Scientist: What surface does this minibinder cover on the DNA repair protein RadC from Prevotellaceae?

The target sequence is: MQNLTITDWAAEDRPRERLERLGPEALSNAELLAILIGSGTPEMSAVELMKVVLASCHNNLNSLGKLTVKDLERFKGIGPAKAVTILAACELGRRRAREKAEEREDFRSAAAVYNYMHPRLQDLDVEEFHILLMNQHFKLIKEVRISHGGITETAVDIRVIMRETLLNNATVMAACHNHPSGNTSPSRQDDKLTERIRKACEIMRVYFLDHVIITDGAYYSYREQGRL

The starting binder is: MSASSYDSPAARAFERELERLFRRYKRSGDGEALVREVEEAVRRNAGNPDWKDILADVLVDYMFSPDMDPELIRRLRRFIKQ

In silico complex, binder last:
């Protein structure tokens, strides 16, 4: 039995024709990706193929964006060109989210910190620790990457954090780092680091807003959990 | 202990001056004198482009000393905000 290609479908069912008629918001993620890759296999339509790929990512676009070309090529019917196309689309999505986050006027909550930092951290395969330095109106003065590749006391230098805070005249600070593993739970090291930063902020009369741990589509907030 | 990374003679002189003022304070315990003396030193060095960096370095070092006084940190930080 031969599978139907998308061109064999009724026009009203074809992803490109649906997009033109109904707009992009009416299409599923699999339909949008199918438009981008253009074709499936003799066994699966492009939509069916993208459903399989998305299912392997638990239907999470952030997880899809973390895959490599080699990861994607493991799917039958996805060669180098289709894999590159998928990843290029994911990169554009990340850049668009970053531009929206940069339009934000203040940072008053864990959600605001997450929305700003998630596009910047979501596809990293190592931990990075960042601070957000803000004024008394919770407007961003400066975002500073403190470490790349770990959050140990050696990698996250409290002296550097305090120096940046003083020099930028910050009155509010938030800390943020990612867990590439996907686990939002803070480690014992995260707890110790958080307490050191909280105490230093208290000395300087800087409001320590939060420490937010970011994963794909979720976060842990020390403040929301009552730990600050 | 702050190692100087500044090339300018004026910057190094200011750094050494601040270090002397903090050493004097450590012996005397006179925080009012320290605040007054640091303010005067900052005024004399306002033309030095590195003066805020130098003061911040010295304050961070003091913040991690065993004899750190939080109120003193808060008073001295105000000079950086000027």
């Amino acid at each position: 039995m031969q599978n139907l290609t998308i061109t064999d479908w009724a026009a009203e069912d074809r992803p490109r024709e649906r997009l033109e008629r109904l707009g992009p918001e009416a299409l599923s993620n699999a339909e949008l990706l199918a438009i981008l890759i253009g074709s499936g296999t003799p066994e699966m339509s492009a939509v069916e193929l993208m459903k399989v790929v998305l299912a392997s990512c638990h239907n999470n676009l952030n997880s899809l964006g973390k895959l490599t070309v080699k990861d994607l090529e493991r799917f039958k019917g996805i060669g180098p060109a289709k894999a590159v196309t998928i990843l290029a689309a994911c990169e554009l999505g990340r850049r668009r989210a970053r531009e929206k986050a940069e339009e934000r006027e203040d940072f008053r909550s864990a959600a605001a910190v997450y929305n700003y930092m998630h596009p910047r951290l979501q596809d990293l395969d190592v931990e990075e620790f960042h601070i957000l330095l803000m004024n008394q109106h919770f407007k961003l003065i400066k975002e500073v990457r403190i470490s790349h590749g770990g959050i140990t006391e050696t990698a996250v230098d409290i002296r550097v954090i305090m120096r940046e805070t003083l020099l930028n005249n910050a009155t509010v600070m938030a800390a943020c780092h990612n867990h590439p593993s996907g686990n939002t739970s803070p480690s014992r090291q995260d707890d110790k680091l958080t307490e050191r930063i909280r105490k230093a902020c208290e000395i300087m009369r800087v409001y320590f807003l939060d420490h937010v741990i970011i994963t794909d589509g979720a976060y842990y907030s020390y403040r929301e959990q009552g730990r600050l | 202990m702050s190692a100087s990374s500044y090339d300018s003679p004026a910057a190094r002189a200011f750094e050494r001056e601040l270090e002397r003022l903090f050493r004097r304070y450590k012996r005397s315990g006179d925080g009012e004198a320290l605040v007054r003396e640091v303010e005067e030193a900052v005024r004399r060095n306002a033309g030095n482009p590195d003066w805020k960096d130098i003061l911040a370095d010295v304050l961070v070092d003091y913040m991690f000393s065993p004899d750190m006084d939080p109120e003193l940190i808060r008073r001295l930080r105000r000079f950086i905000k000027q």

Colleague: It covers a mostly helical patch where the target's Ile158, Met162, Leu166, Leu167, Ile203 and Met204 form a hydrophobic surface, bordered by Arg159, Arg163 and Arg205. The 82-residue binder meets it mainly with its third and fourth helices. Every structure and outcome here is a computed prediction, and no binding has been measured.

Scientist: How does L59M+M63L fare? In the binder's third helix, Leu59 grazes the target's Leu166, while Met63 rests against Met162, Ile203 and Met204.

Colleague: The pair is predicted to be very harmful. Met59 settles onto Leu166, but Leu63 no longer reaches Met204. The two side chains may fit the patch less well together, though neither swap can be blamed individually.

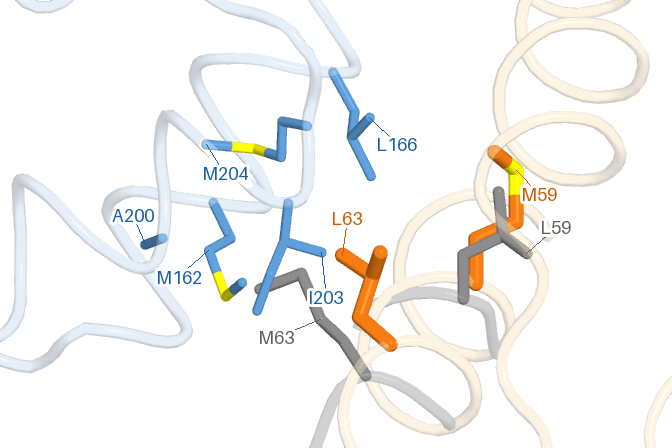
L59M+M63L near the target's Met162, Leu166 and Met204, with old side chains gray, new ones orange and target residues blue. Each close-up shows one of several predicted models, with close polar atoms joined by dashes; a bond that most other predictions lack is treated as absent in the text.

Scientist: What about F64W+R77F+I80V? Phe64 touches the target's Ile158 and Arg159. In the fourth helix, Arg77 lies against Leu166 and hydrogen-bonds to the backbone of Ala170 and Met204, while Ile80 brushes Leu166 and Asn169.

Colleague: It is predicted to be harmless but brings no gain, so the start remains the working design. Trp64 keeps only Ile158, Phe77 contacts Leu166 and Met204, and Val80 meets Leu166. The binder's Glu71 gains a salt bridge to Arg205 as Asp53 loses one to Arg163. Gains and losses plausibly cancel.

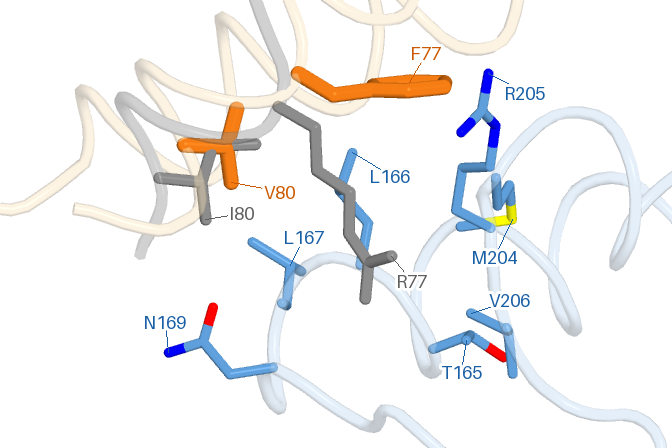
R77F and I80V beside the target's Leu166, Asn169 and Met204.

Scientist: And I73V? Ile73, in the fourth helix, has no lasting contact with the target.

Colleague: That swap is predicted to be helpful, and it enters the working design. Val73 sits against the target's Ile203, and the binder's Leu59 now rests on Leu166. Since a smaller side chain gains contact, removing one carbon may let the helices seat more closely.

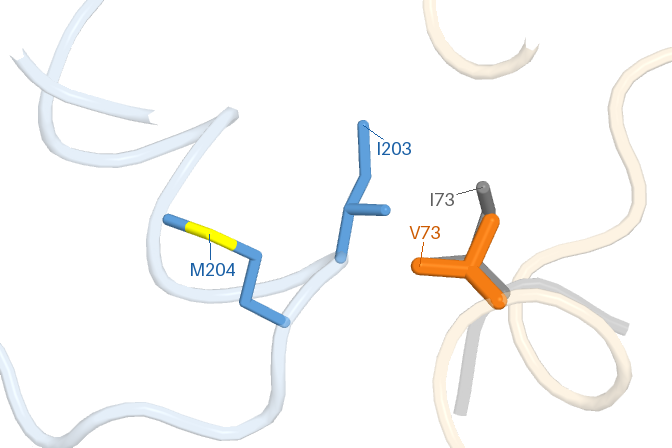
I73V with the target's Ile203 and Met204.

Scientist: What does R74Y do next door? Arg74 hydrogen-bonds to the target backbone at Glu202 and Ile203, and lies against Arg205, another positive charge.

Colleague: The effect is predicted to be neutral, and Arg74 stays. Tyr74 keeps the Arg205 contact without the hydrogen bonds. Relief from charge repulsion may roughly repay their loss.

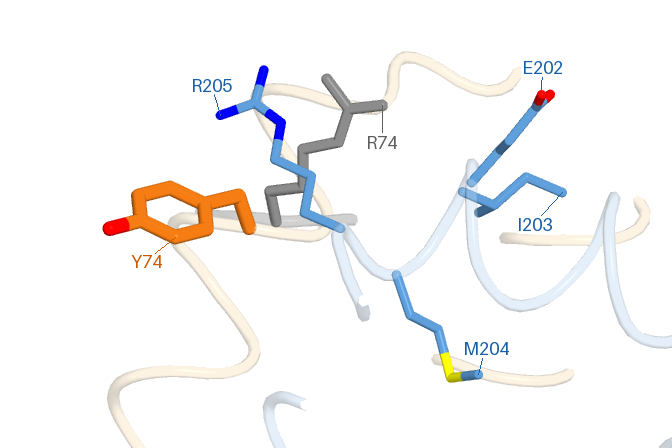
R74Y alongside the target's Glu202, Ile203 and Arg205.

Scientist: Consider A56W+R77V. Ala56, in the third helix, touches the target's Leu167. Arg77 now contacts Leu166 and hydrogen-bonds to the backbone of Thr165, Ala170 and Met204.

Colleague: This variant is predicted to be severely harmful. Trp56 spreads across Arg159, Met162, Arg163 and Leu166, hydrogen-bonding to the Arg159 backbone, and Val77 touches only Met204. The binder shifts, losing its Asp57 salt bridge to Arg163, its Leu59 contact with Leu166 and its Val60 contact with Met162. The bulky ring may pry the helix out of place, although the valine could contribute.

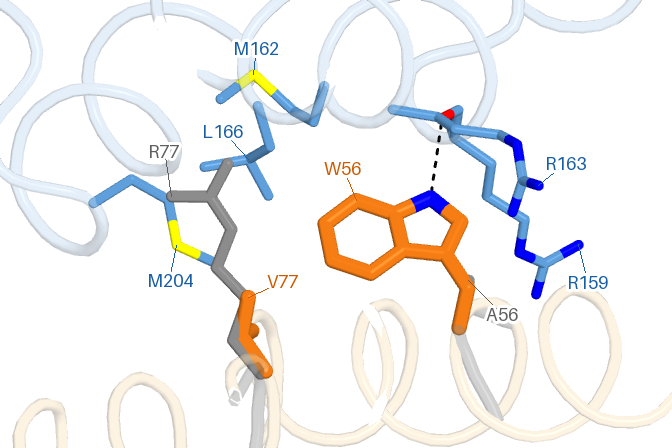
A56W+R77V near the target's Arg159, Met162, Arg163 and Leu166, with the old binder laid onto the new pose.

Scientist: How about L59I+R74W? Leu59 rests on the target's Leu166, and Arg74 still has its backbone hydrogen bonds beside Arg205.

Colleague: Together they are predicted to be helpful, and both are carried forward. Ile59 keeps Leu166 and Trp74 lies against Arg205. The binder's Met63 adds Ala200, while Ile80 loses Leu167. A broad aromatic ring can complement arginine's flat, charged end, which may explain the gain, but the isoleucine's share is unknown.

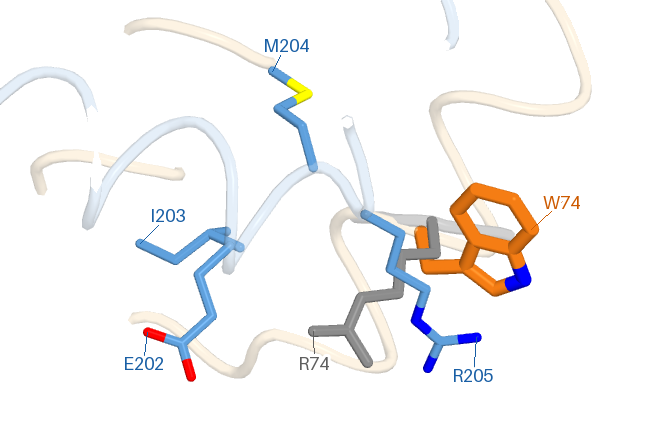
R74W beside the target's Ile203 and Arg205.

Scientist: What happens with E19I+D53E? Glu19, in the first helix, makes no regular target contact. Asp53, in the third, forms a salt bridge with Arg163.

Colleague: They are predicted to be harmless, without improving the working design, so neither is kept. Ile19 stays off the target, while Glu53 preserves the bridge and reaches Leu167. That added contact seems to count for little here.

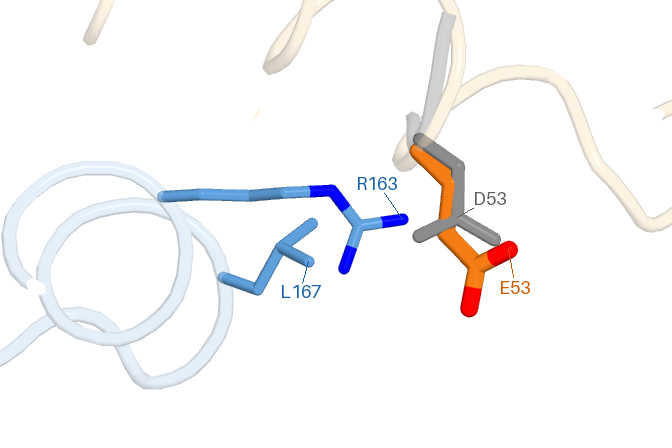
D53E with the target's Arg163 and Leu167.

Scientist: And A56V+I80L? Ala56 sits on the target's Leu167, and Ile80 on Leu166.

Colleague: That combination is predicted to be harmful. Val56 touches Arg163, Leu166 and Leu167, and Leu80 retains Leu166, but the binder's Met63 loses Ala200. Extra bulk at 56 or the altered branching at 80 may disturb the fit farther along.

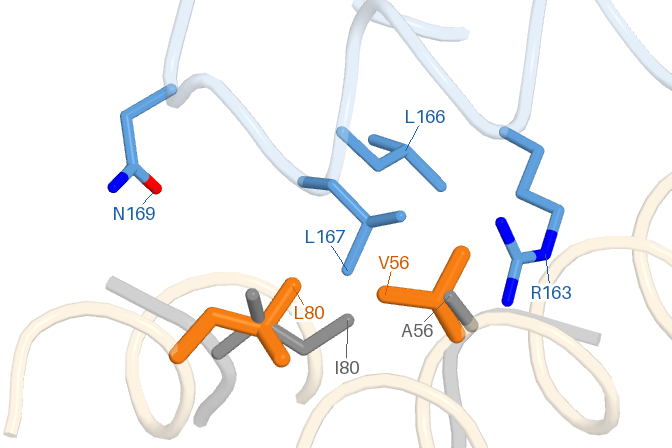
A56V+I80L near the target's Arg163, Leu166 and Leu167.

Scientist: What about A56V+M63L+I80L? Ala56 and Ile80 start from those same contacts, and Met63 touches the target's Met162, Ala200, Ile203 and Met204.

Colleague: The trio is predicted to be strongly harmful. Val56 makes the same contacts as before, but Leu63 holds only Met162 and Ile203, Leu80 merely skims Leu166 and Asn169, and the binder's Val73 loses Ile203. Only M63L separates this from the previous variant, so leucine is costly in this setting, perhaps because it adapts less readily than flexible methionine.

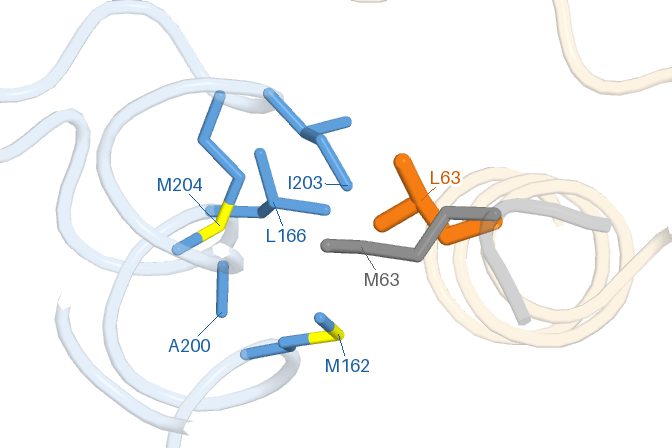
M63L among the target's Met162, Ala200, Ile203 and Met204.

Scientist: How does Y62A+M63L+I80L compare? Tyr62, in the third helix, has no persistent target contact, Met63 occupies that hydrophobic cluster, and Ile80 touches Leu166.

Colleague: Against the working design, it is predicted to be harmful. Both leucines keep their predecessors' contacts. The binder's Phe64 gains Ala200, Pro70 gains Ile203 and Trp74 gains Met204, while Met68 loses Ile203. These contacts don't explain the decline.

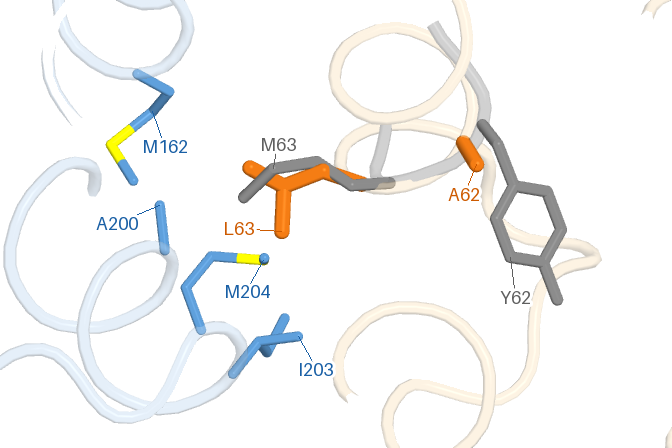
M63L and Y62A with the target's Met162, Ala200, Ile203 and Met204.

Scientist: Take K52Y+W74Y. Lys52, in the third helix, grazes the target's Leu167, and Trp74 lies on Arg205.

Colleague: These swaps are predicted to be harmful. Each tyrosine keeps the same partner, so the contacts offer no clear cause. Together with the earlier variants at 74, the result suggests that tryptophan's larger ring suits Arg205 better, though Tyr52 may matter too.

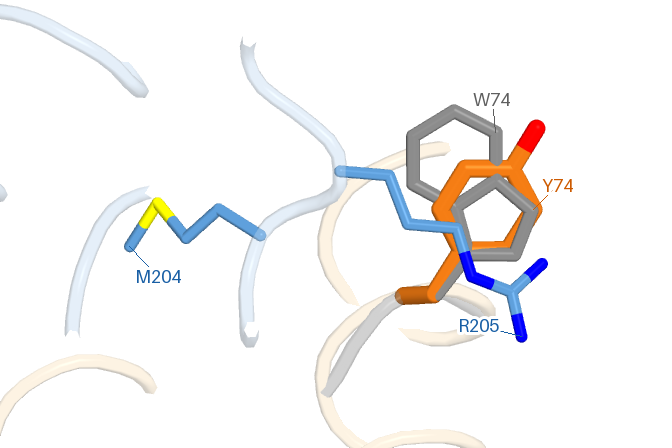
W74Y near the target's Met204 and Arg205, with the old binder laid onto the new pose.

Scientist: What of D53E+D67E+R77G? Asp53 pairs with the target's Arg163, and Asp67 sits in a loop without a regular target partner. Arg77 touches Leu166 and hydrogen-bonds to the backbone of Ala170 and Met204.

Colleague: This set is predicted to be helpful, and all three join the working design. Glu53 keeps the bridge and adds Leu167, Glu67 stays off the target, and Gly77 only brushes Leu166, with the hydrogen bonds gone. The contacts leave the gain unexplained. Accommodating a long arginine might cost more than its bonds return, but no swap is isolated.

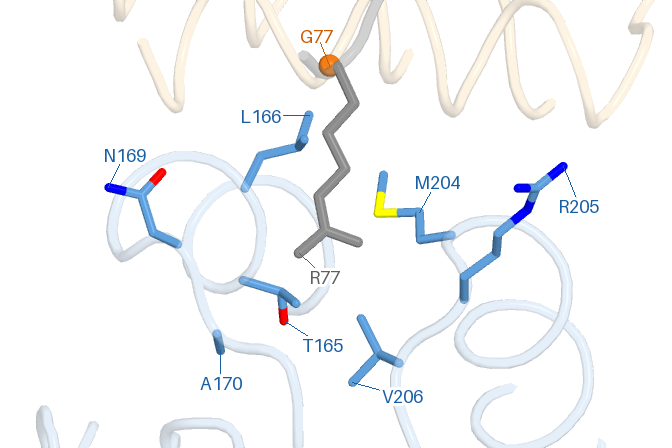
R77G beside the target's Leu166, Ala170 and Met204.

Scientist: And F64Y? Phe64, in the third helix, rests against the target's Ile158 and Arg159.

Colleague: The added hydroxyl is predicted to be harmful. Tyr64 keeps Arg159 but loses Ile158, probably because a polar ring tip suits that hydrophobic spot poorly. Tryptophan, in the earlier neutral variant, retains Ile158.

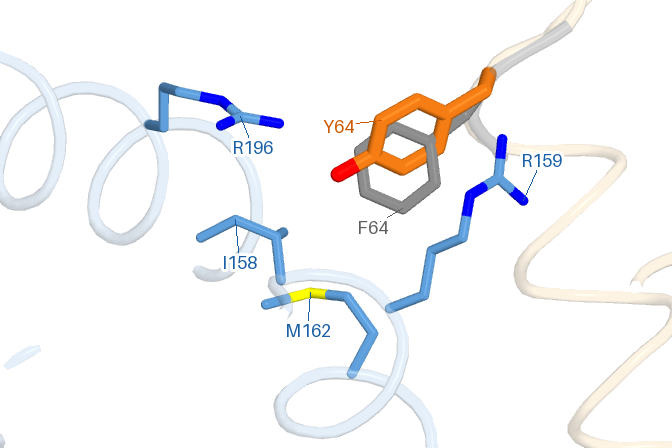
F64Y with the target's Ile158 and Arg159.

Scientist: How does E19I+R23A+I59V fare? Glu19 and Arg23, in the first helix, have no lasting target contacts, and Ile59 touches Leu166.

Colleague: It is predicted to be neutral, leaving the working design unchanged. Ile19 and Ala23 remain off the interface, and Val59 still reaches Leu166, so a smaller branched side chain appears sufficient.

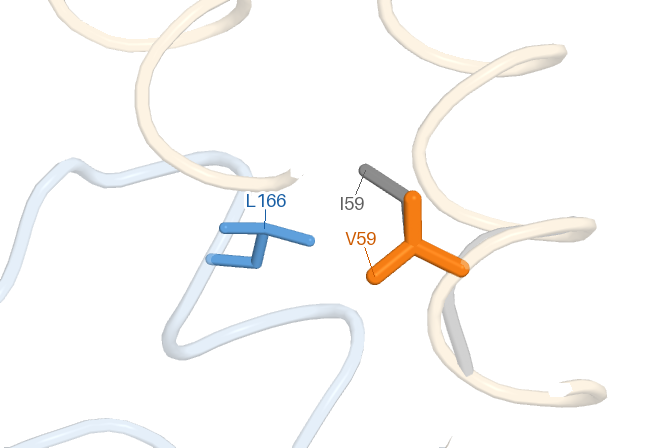
I59V beside the target's Leu166.

Scientist: What does M63L do alone? Met63 still contacts the target's Met162, Ala200, Ile203 and Met204.

Colleague: Here it is predicted to be harmless, with no advantage, so methionine stays. Leu63 loses Ala200 but keeps the rest. Its cost apparently depends on the surrounding swaps.

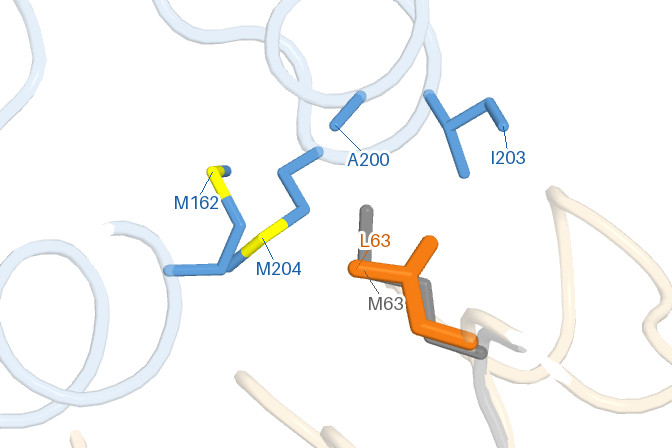
M63L against the target's Met162, Ala200, Ile203 and Met204.

Scientist: Which design comes out best overall?

Colleague: The one carrying D53E+L59I+D67E+I73V+R74W+R77G. It is predicted to be far better than the start, with a confidently modelled interface.

Its sequence is: MSASSYDSPAARAFERELERLFRRYKRSGDGEALVREVEEAVRRNAGNPDWKEILADVIVDYMFSPEMDPELVWRLGRFIKQ

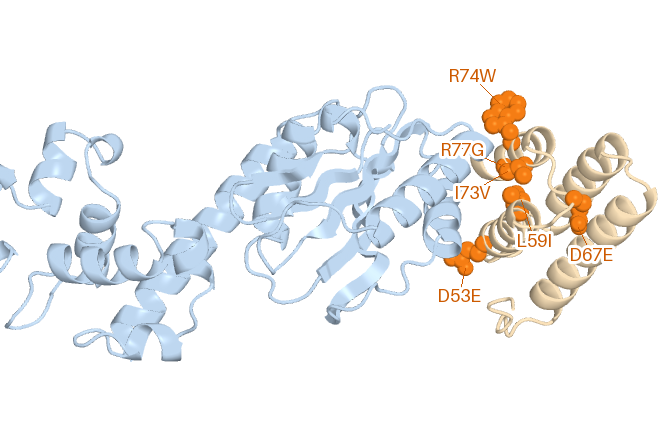
The whole final complex, with the target pale blue, the binder pale orange and side chains that differ from the start as orange spheres.

Scientist: So what does this target want from a binder?

Colleague: The predictions favor a closely fitted hydrophobic center. The binder's Val60 and Met63 cover the target's Met162, with the methionine extending to Ala200, Ile203 and Met204. Phe64 covers Ile158, Val73 and Met68 meet Ile203, and branched Ile59 and Ile80 sit on Leu166. Around that center, they favor acidic binder residues at 53 and 57 for Arg163, and Glu71 with aromatic Trp74 for Arg205.

They also favor keeping the binder's Ala56 small and using valine over isoleucine at 73, while position 77 can do without arginine's hydrogen bonds. They disfavor tyrosine at 64, the combinations that enlarge 56, and leucine at 63 alongside the other interface swaps tried with it. Additional contacts alone do not reliably improve predicted binding.